# Fitting a nanobody to the molybdopterin synthase sulfur carrier subunit

Threonines and prolines give a binder little to hold: their side chains are short, and their nonpolar surfaces lie beside hydroxyls and backbone carbonyls that need partners once water is displaced. That was the problem at this largely loop-built site on the molybdopterin synthase sulfur carrier subunit from Pezizomycotina. All structures and binding effects here were computed rather than measured, and may be mistaken.

Target: MSTSTTFQIHYFASASTYTGKQTERLPAPLPLPQLFDTLESMYPGIKEKVLTSCGVSLGDEYVDVEADIQVMIHPGDEVAVIPPVSSG

Starting nanobody: EVQLVESGGGLVQPGGSLRLSCAASGFTSPIDIMGWFRQAPGQEREFVALINVPVGAADYSDSAKGRFTISRDNAKNTVYLQMNSLKPEDTGVYFCAAFSLAEVEEDETEFKYWGQGTQVTVSS

Co-folded model of the target and the binder:
């Protein structure tokens, strides 16, 4: 029995390259609209260079970080940062 | 040294209210999450509420939703649990806990810092 205090975030493609990680835990709860600012404070420049083109999933569903202002990331949730992929 | 000190417990009638406080001191890294847990006699300690301290976002157990509110005062390194519409099943010792991601081993998600607890008794 554990009391979760974090959510798991997964970085793909250029997001993984920019952070230097494939995954990490971040403190939860965290309002979805604050996700990108949280990442920017950890990885300066990431919003402008990576996140503006990324999709975000929460669980199995894509979410809109700017429009889904009522969504909360809860302890134990899984989040993915998914940049667009180039064909090739 | 790290300390969490709870206060505000007491005896209250059903339907009443209490406000618990938990003051944190001695942390050398930022506190990320604080929470409240409770333990009734003969039962396991159970989750009540969490708060993301820098952000202020909160999460609650099903039994606490709608009746309890966790909040924080970062200038005082203190979190509060406002408990309304109290019921006899809310009786127990309420523990404050704190989590700092910078102070735990990778993949560790359990609270390591706990207060001594404050007794809440809801009885007519």
């Amino acid at each position: 029995m554990s009391t979760s205090t974090t959510f798991q975030i997964h970085y793909f493609a250029s997001a993984s390259t920019y952070t230097g990680k494939q995954t990490e835990r971040l403190p939860a709860p965290l309002p979805l609209p604050q996700l990108f600012d949280t990442l920017e404070s950890m990885y300066p420049g990431i919003k402008e260079k990576v996140l503006t083109s990324c999709g975000v999933s929460l669980g199995d569903e894509y979410v809109d970080v700017e429009a889904d202002i009522q969504v909360m990331i809860h302890p134990g949730d899984e989040v993915a940062v998914i940049p667009p992929v180039s064909s090739g | 040294e790290v300390q969490l000190v709870e206060s505000g417990g007491g005896l209250v009638q059903p339907g009443g209210s209490l406000r618990l406080s938990c003051a944190a001191s001695g942390f050398t890294s930022p506190i990320d999450i604080m929470g409240w847990f409770r333990q009734a006699p003969g039962q396991e300690r159970e989750f009540v509420a969490l708060i993301n301290v820098p952000v202020g976002a909160a999460d609650y157990s099903d039994s606490a939703k709608g009746r309890f509110t966790i909040s924080r005062d970062n200038a005082k390194n203190t979190v509060y649990l406002q408990m309304n519409s109290l019921k006899p099943e809310d009786t127990g010792v309420y523990f404050c806990a704190a989590f700092s991601l910078a102070e735990v081993e990778e993949d560790e998600t359990e609270f390591k810092y706990w207060g001594q607890g404050t007794q809440v008794t809801v009885s007519s």

Numbering is sequential along each chain, not by an antibody scheme. Initially, the binder's CDR1 lay against target P27, CDR2 covered target P29 to P31 and reached M72 and H74, and CDR3 met target T3, T5, T6, R25 and P27. Each round's mutations were made in the baseline, the best nanobody up to that point.

## Round 1: A58F and F99Y

The predicted affinity of the A58F/F99Y variant came out behind the baseline. In CDR3, F99 had rested on target T5 and T6, while A58 in CDR2 only grazed target P29 and M72. Both mutations added bulk, but without a reliable model of the complex neither could be singled out.

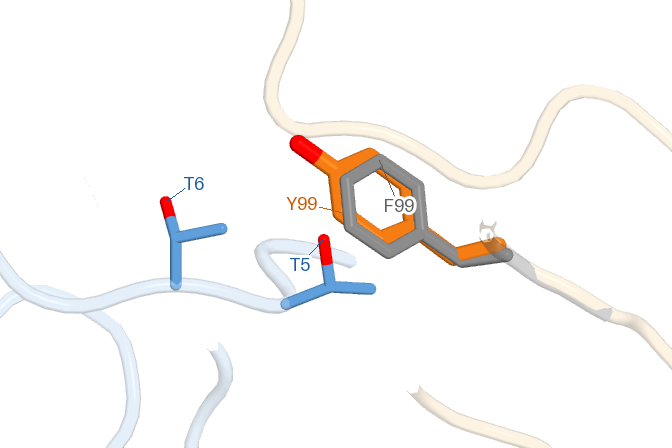
F99Y beside target T5 and T6, with the old side chain gray, the new one orange and target residues blue. The close-ups each come from a single predicted structure, whose polar contacts are dashed; the description keeps to bonds found in a majority of the models.

## Round 2: D59S and F99I

Introduced into the baseline, D59S and F99I produced a large loss in predicted binding. D59 in CDR2 had hydrogen-bonded to target H74 and leaned on P29. The variant could not be placed confidently; serine may have fallen short of the histidine, and isoleucine lacked the flat face of F99.

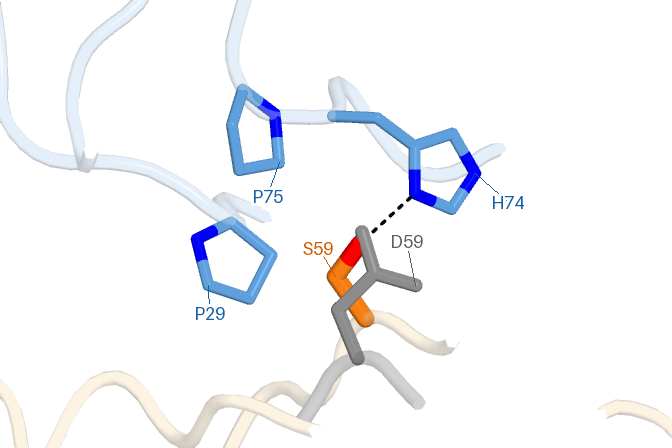
D59S with target P29, H74 and P75.

## Round 3: N52S and T109I

With N52S and T109I, the modelled interaction was undermined. N52 in CDR2 had hydrogen-bonded to the backbone of target P29, while T109 in CDR3 bonded through its backbone to target T5 and touched R25. No dependable pose emerged, but either serine's shorter reach or isoleucine's nonpolar bulk could have been responsible.

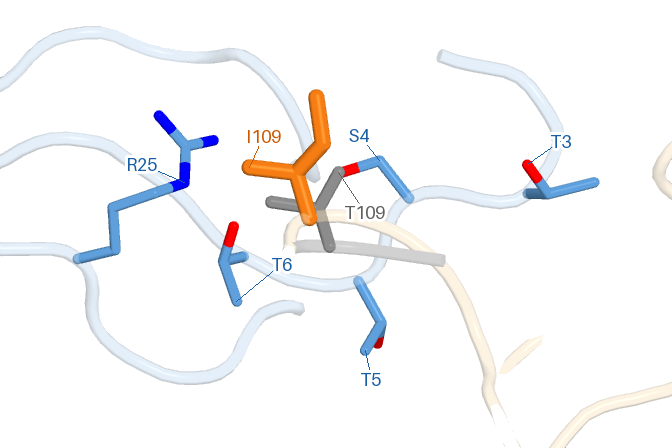
T109I with target T3 to T6 and R25.

## Round 4: I31P and F99Y

Variant I31P/F99Y behaved as a compromised binder in the prediction, with no settled pose. I31 in CDR1 had no stable target contact, though proline could have distorted its loop. F99Y had now appeared in two losses, suggesting, without isolating it, that an added hydroxyl fitted poorly by the target threonines.

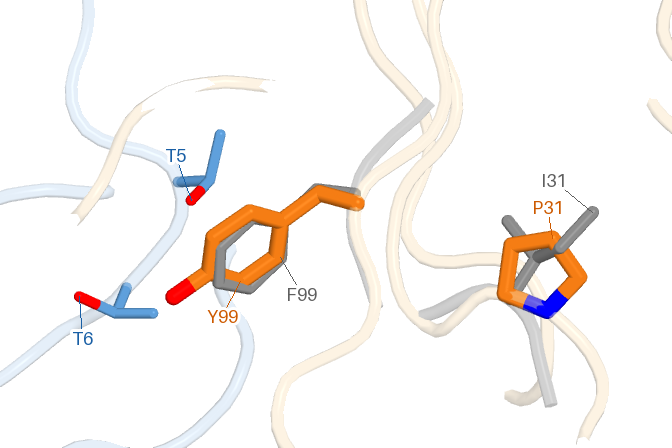
F99Y and I31P, with target T5 and T6.

## Round 5: V55Y and E110K

V55Y with E110K probably impaired binding, as computed. In CDR2, tyrosine kept valine's contact with target L30, exchanged P31 for Q34 and hydrogen-bonded to T38. Binder position 110 stayed peripheral, brushing target T5 instead of T3. The contacts did not clearly explain the loss, to which the charge reversal may have contributed.

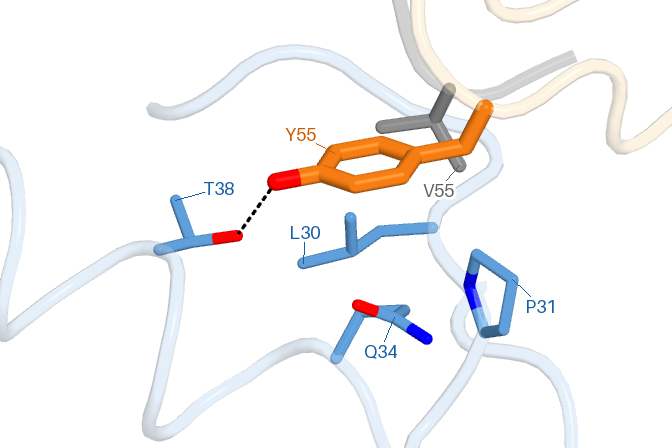
V55Y with target L30, P31, Q34 and T38.

## Round 6: L50I and E110V

According to the prediction, L50I and E110V made the binder about as good at holding the target as before. Glancing contacts became real packing, I50 in CDR2 against target P29 and V110 in CDR3 against target T3. These β-branched side chains brought no net benefit, and the starting design remained the baseline.

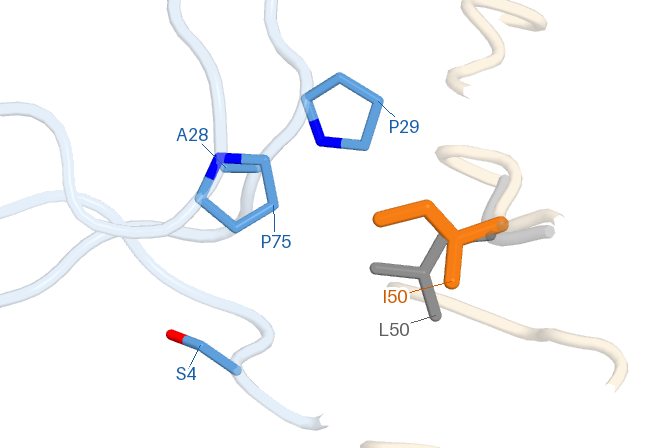
L50I with target S4, A28, P29 and P75.

## Round 7: F99H and D107E

The computed affinity of the F99H/D107E variant fell far behind the baseline, and its pose was uncertain. D107 in CDR3 had only skimmed target R25, so the likelier cause was the smaller, more polar histidine ring replacing phenylalanine against target T5 and T6.

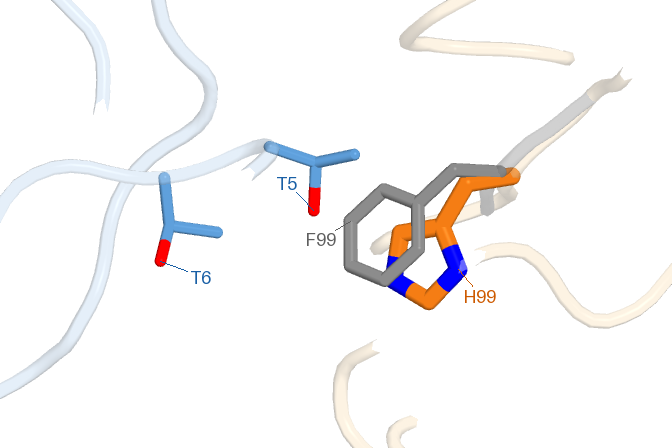
F99H, overlaid on the earlier design's pose, with target T5 and T6.

## Round 8: L101N, D107W and E110N

Placed together in CDR3, L101N, D107W and E110N produced a large loss in expected binding. L101 had lain against target P27, whereas the other two residues were marginal. An amide would be a poor substitute for leucine against a proline ring, although no trustworthy pose was available to separate that from tryptophan's bulk.

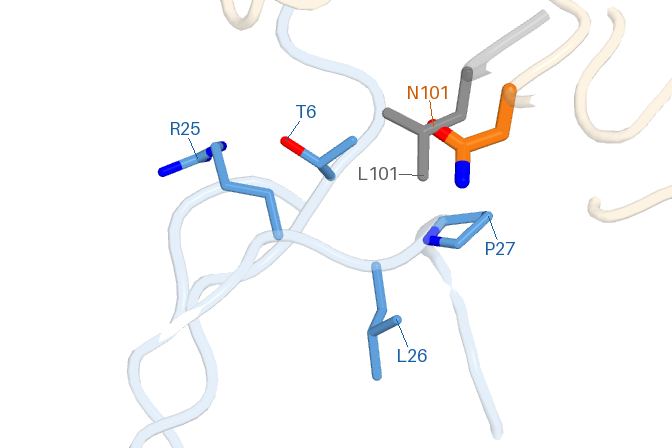
L101N with target T6, R25, L26 and P27.

## Round 9: V104S and T109N

Through V104S and T109N, the predicted interaction was reinforced, and both entered the baseline. V104 had made no lasting contact, but serine hydrogen-bonded to target R25. N109 kept the backbone bond to target T5 while giving up threonine's packing on R25.

The backbones of binder E105 and E108 also gained bonds to that arginine, and framework F47 met target T3. Arginine can donate several hydrogen bonds, so a more polar CDR3 plausibly suited it better.

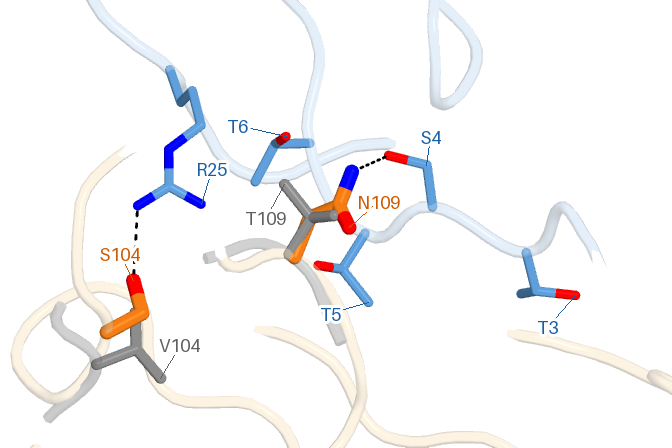
T109N and V104S with target T3 to T6 and R25.

## Round 10: F99K, E105S and N109Q

Variant F99K/E105S/N109Q was modelled as a severely compromised binder, with no convincing placement. Lysine put a charge where F99 had covered target T5 and T6. E105 and N109 had bonded through their backbones to target R25 and T5, respectively, so their replacements may have acted through loop shape.

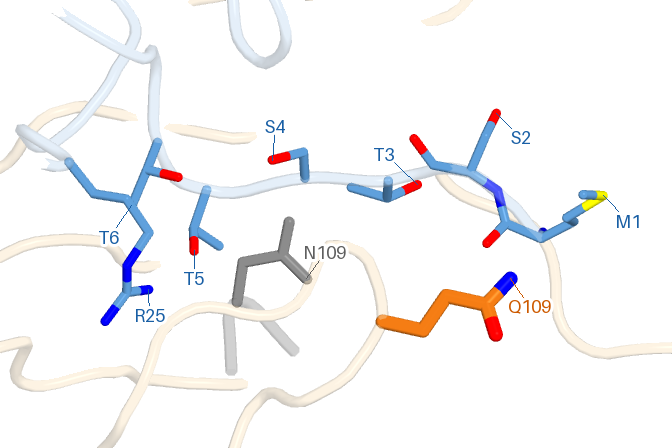
N109Q, overlaid on the earlier design's pose, with target M1 to T6 and R25.

## Round 11: E105D, E108D and K112Q

E105D, E108D and K112Q probably improved binding, by the calculation, and all were carried forward. D108 retained the backbone bond to target R25, D105 now barely reached that residue, and position 112 remained out of steady contact. These contacts did not explain the gain; shorter side chains or a more negative CDR3 may have helped near the arginine.

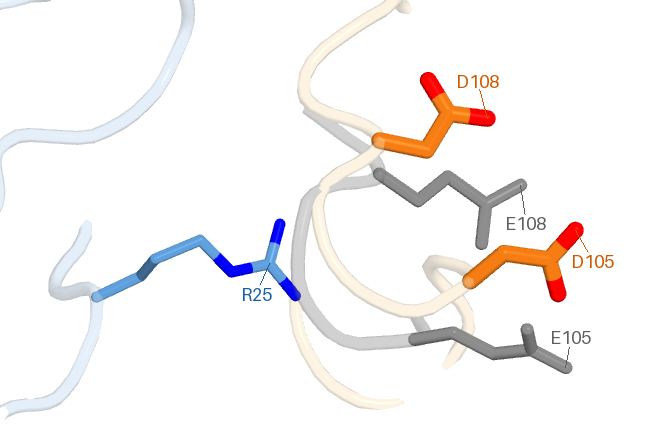
E108D and E105D with target R25.

## Round 12: V55L, A57R and N109S

According to the prediction, V55L, A57R and N109S made the binder much worse at holding the target. V55 had touched target L30 and P31, and A57 had nestled among P29, P31 and M72. Binder N109 by now hydrogen-bonded to target T6 and R25 as well as T5. The new pose was unresolved, but arginine could have crowded CDR2 and serine could have broken that network.

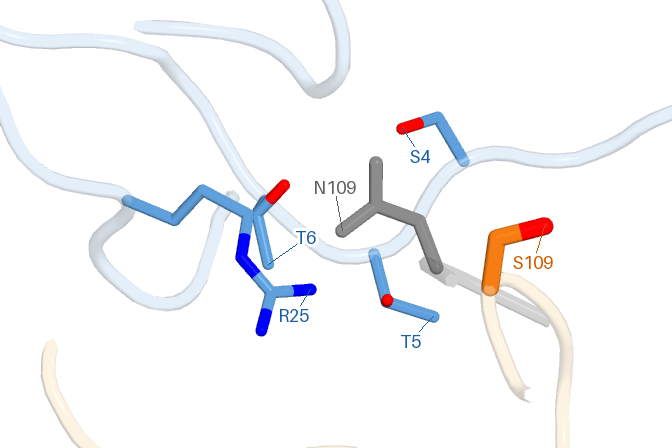
N109S, overlaid on the earlier design's pose, with target S4, T5, T6 and R25.

## Round 13: I33N, A58L and S104W

The expected affinity of the I33N/A58L/S104W variant came out far behind, with no reliable pose. I33 in CDR1 had supplied nonpolar contact to target T5, P27 and A28, which asparagine would mimic poorly. Tryptophan removed the serine that bonded to target R25, and leucine enlarged a residue barely in reach of target P29.

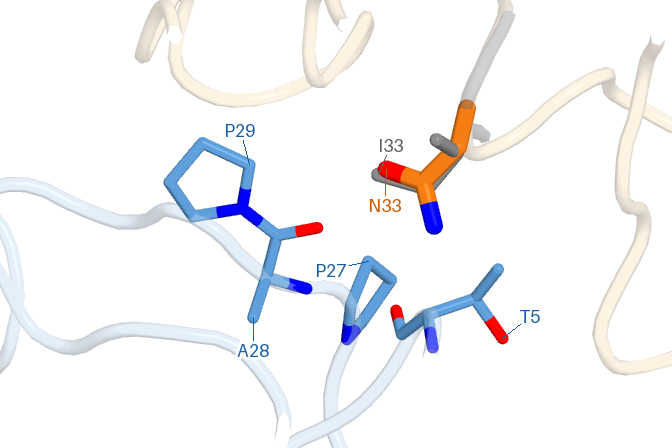
I33N, overlaid on the earlier design's pose, with target T5, P27, A28 and P29.

## Round 14: I33V and P54A

Introduced into the baseline, I33V and P54A produced a gain in predicted binding and were kept. V33 held target T5 but released P27 and A28, while position 54 in CDR2 had no stable contact either way. Binder V55 lost target P31 and binder L101 lost target P27, yet N52 gained a hydrogen bond to the target backbone at P27. A smaller neighbour or a freer CDR2 may have allowed that bond.

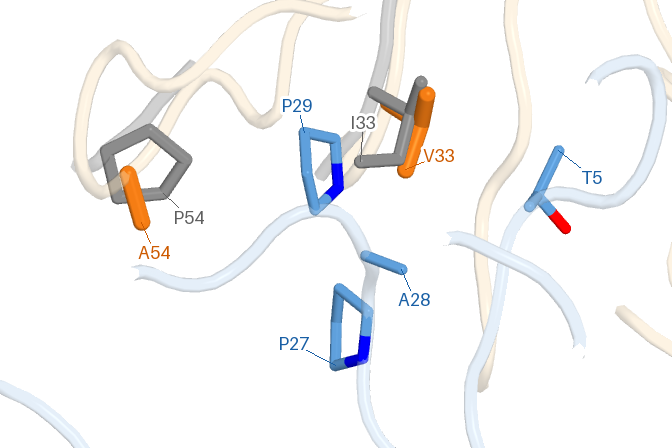
I33V and P54A with target T5, P27, A28 and P29.

## Round 15: L50E and N52D

With L50E and N52D, the computed interaction was badly undermined, leaving no credible pose. L50 had been resting on target P29 and P75, and N52 bonding to the target backbone at P27 and P29. Aspartate cannot normally donate to those carbonyls, and glutamate would be costly to bury against prolines, so either could explain the loss.

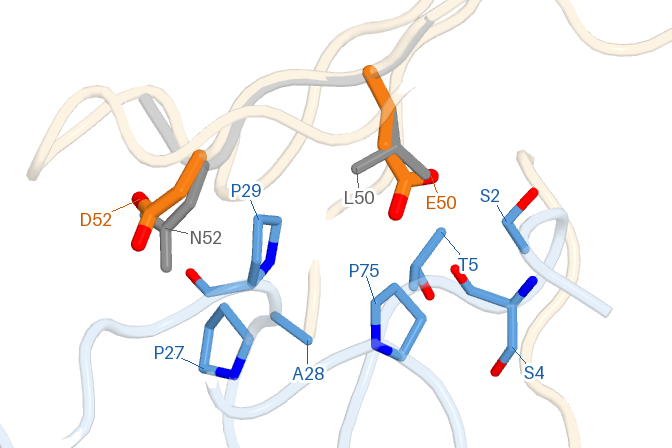
N52D and L50E, overlaid on the earlier design's pose, with target residues including P27, P29 and P75.

## Round 16: N52W and D59L

Variant N52W/D59L behaved as a much poorer binder in the model and could not be positioned with confidence. Hydrophobic side chains replaced the partners of the target's P27 and P29 backbone and of H74, plausibly leaving those polar groups unsatisfied.

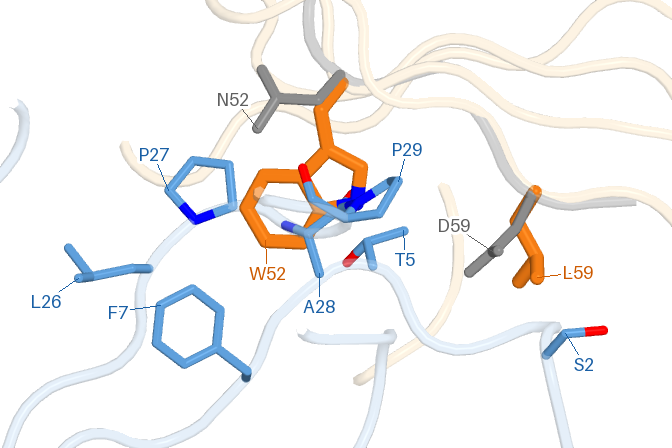
N52W and D59L with target residues including T5, P27, A28 and P29.

## Round 17: A57F and D105G

A57F with D105G probably impaired binding, on the prediction. Phenylalanine kept alanine's contacts with target P31 and M72 but lost P29. D105, whose backbone bonded to target R25 in this baseline, gave way to a glycine with no steady contact. Either an oversized ring or a looser CDR3 could have been at fault.

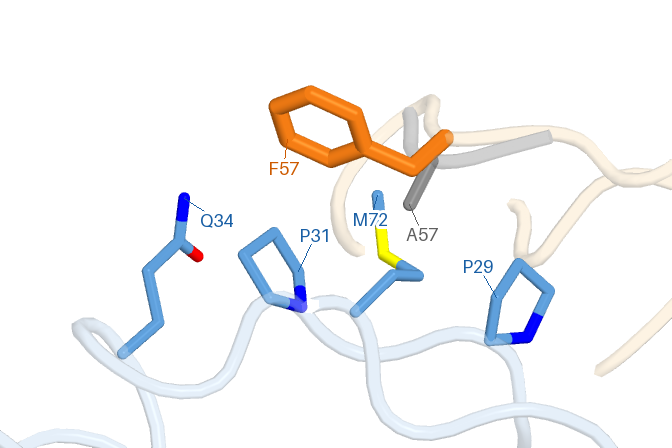
A57F with target P29, P31, Q34 and M72.

## Round 18: E106Q and F111Q

As modelled, E106Q and F111Q made the binder worse at holding the target. In CDR3, F111 had covered target T5 and E106 had grazed target R25; neither glutamine held a contact. Binder L50 and E110 gained target T5, and L101 gained T6, but F47, L50 and F99 lost target T3, P29 and T6, respectively. The ring may have helped seat the wider interface.

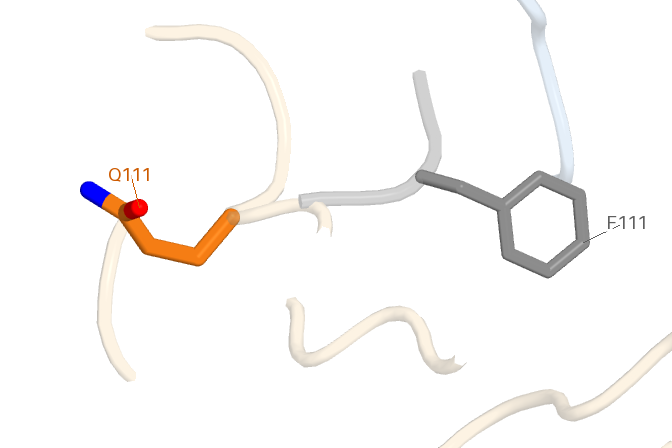
F111Q, with the old binder overlaid on the new pose and no target residue near enough to draw.

## Round 19: V55F and S104V

The predicted affinity of the V55F/S104V variant came out far behind the baseline. Phenylalanine added target P31 and Q34 to the L30 contact, while restoring V104 removed the hydrogen bond to target R25. That lost bond was a plausible cause, though an aromatic at binder position 55 had also accompanied the loss in round 5.

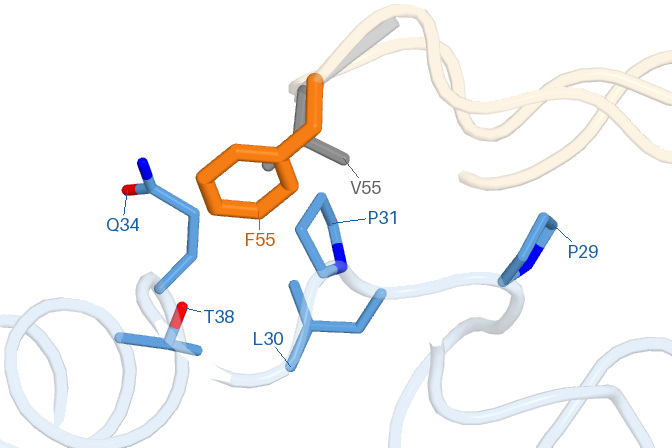
V55F with target P29, L30, P31, Q34 and T38.

## The resulting design and what the target wants

The best design came from round 14 and was predicted to bind far better than the start, with a confidently modelled interface. It carried I33V, P54A, V104S, E105D, E108D, T109N and K112Q.

Final nanobody: EVQLVESGGGLVQPGGSLRLSCAASGFTSPIDVMGWFRQAPGQEREFVALINVAVGAADYSDSAKGRFTISRDNAKNTVYLQMNSLKPEDTGVYFCAAFSLAESDEDDNEFQYWGQGTQVTVSS

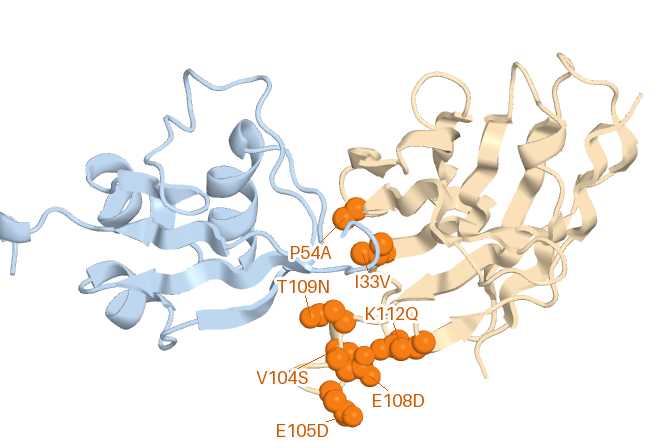
The final complex, with the target pale blue, the binder pale orange and side chains differing from the start as orange spheres.

Because mutations always came in combination, preferences at single positions remain inferences. The predictions favored a polar CDR3 around target R25, using S104, the backbones of D105 and D108, and an N109 that also bonded to target T5 and T6. In CDR2, they favored an amide donor at 52 for the target backbone at P27 and P29, and aspartate at 59 for target H74.

Around those bonds, they favored nonpolar binder side chains: phenylalanines at 47, 99 and 111 and valine at 33 against the target's N-terminal threonines, leucine or isoleucine at 50, leucine at 101, and compact V55 and A57. They argued against bulky residues at 55 and 57, polar replacements for the nonpolar contacts, and trading hydrogen bonds for more hydrophobic surface.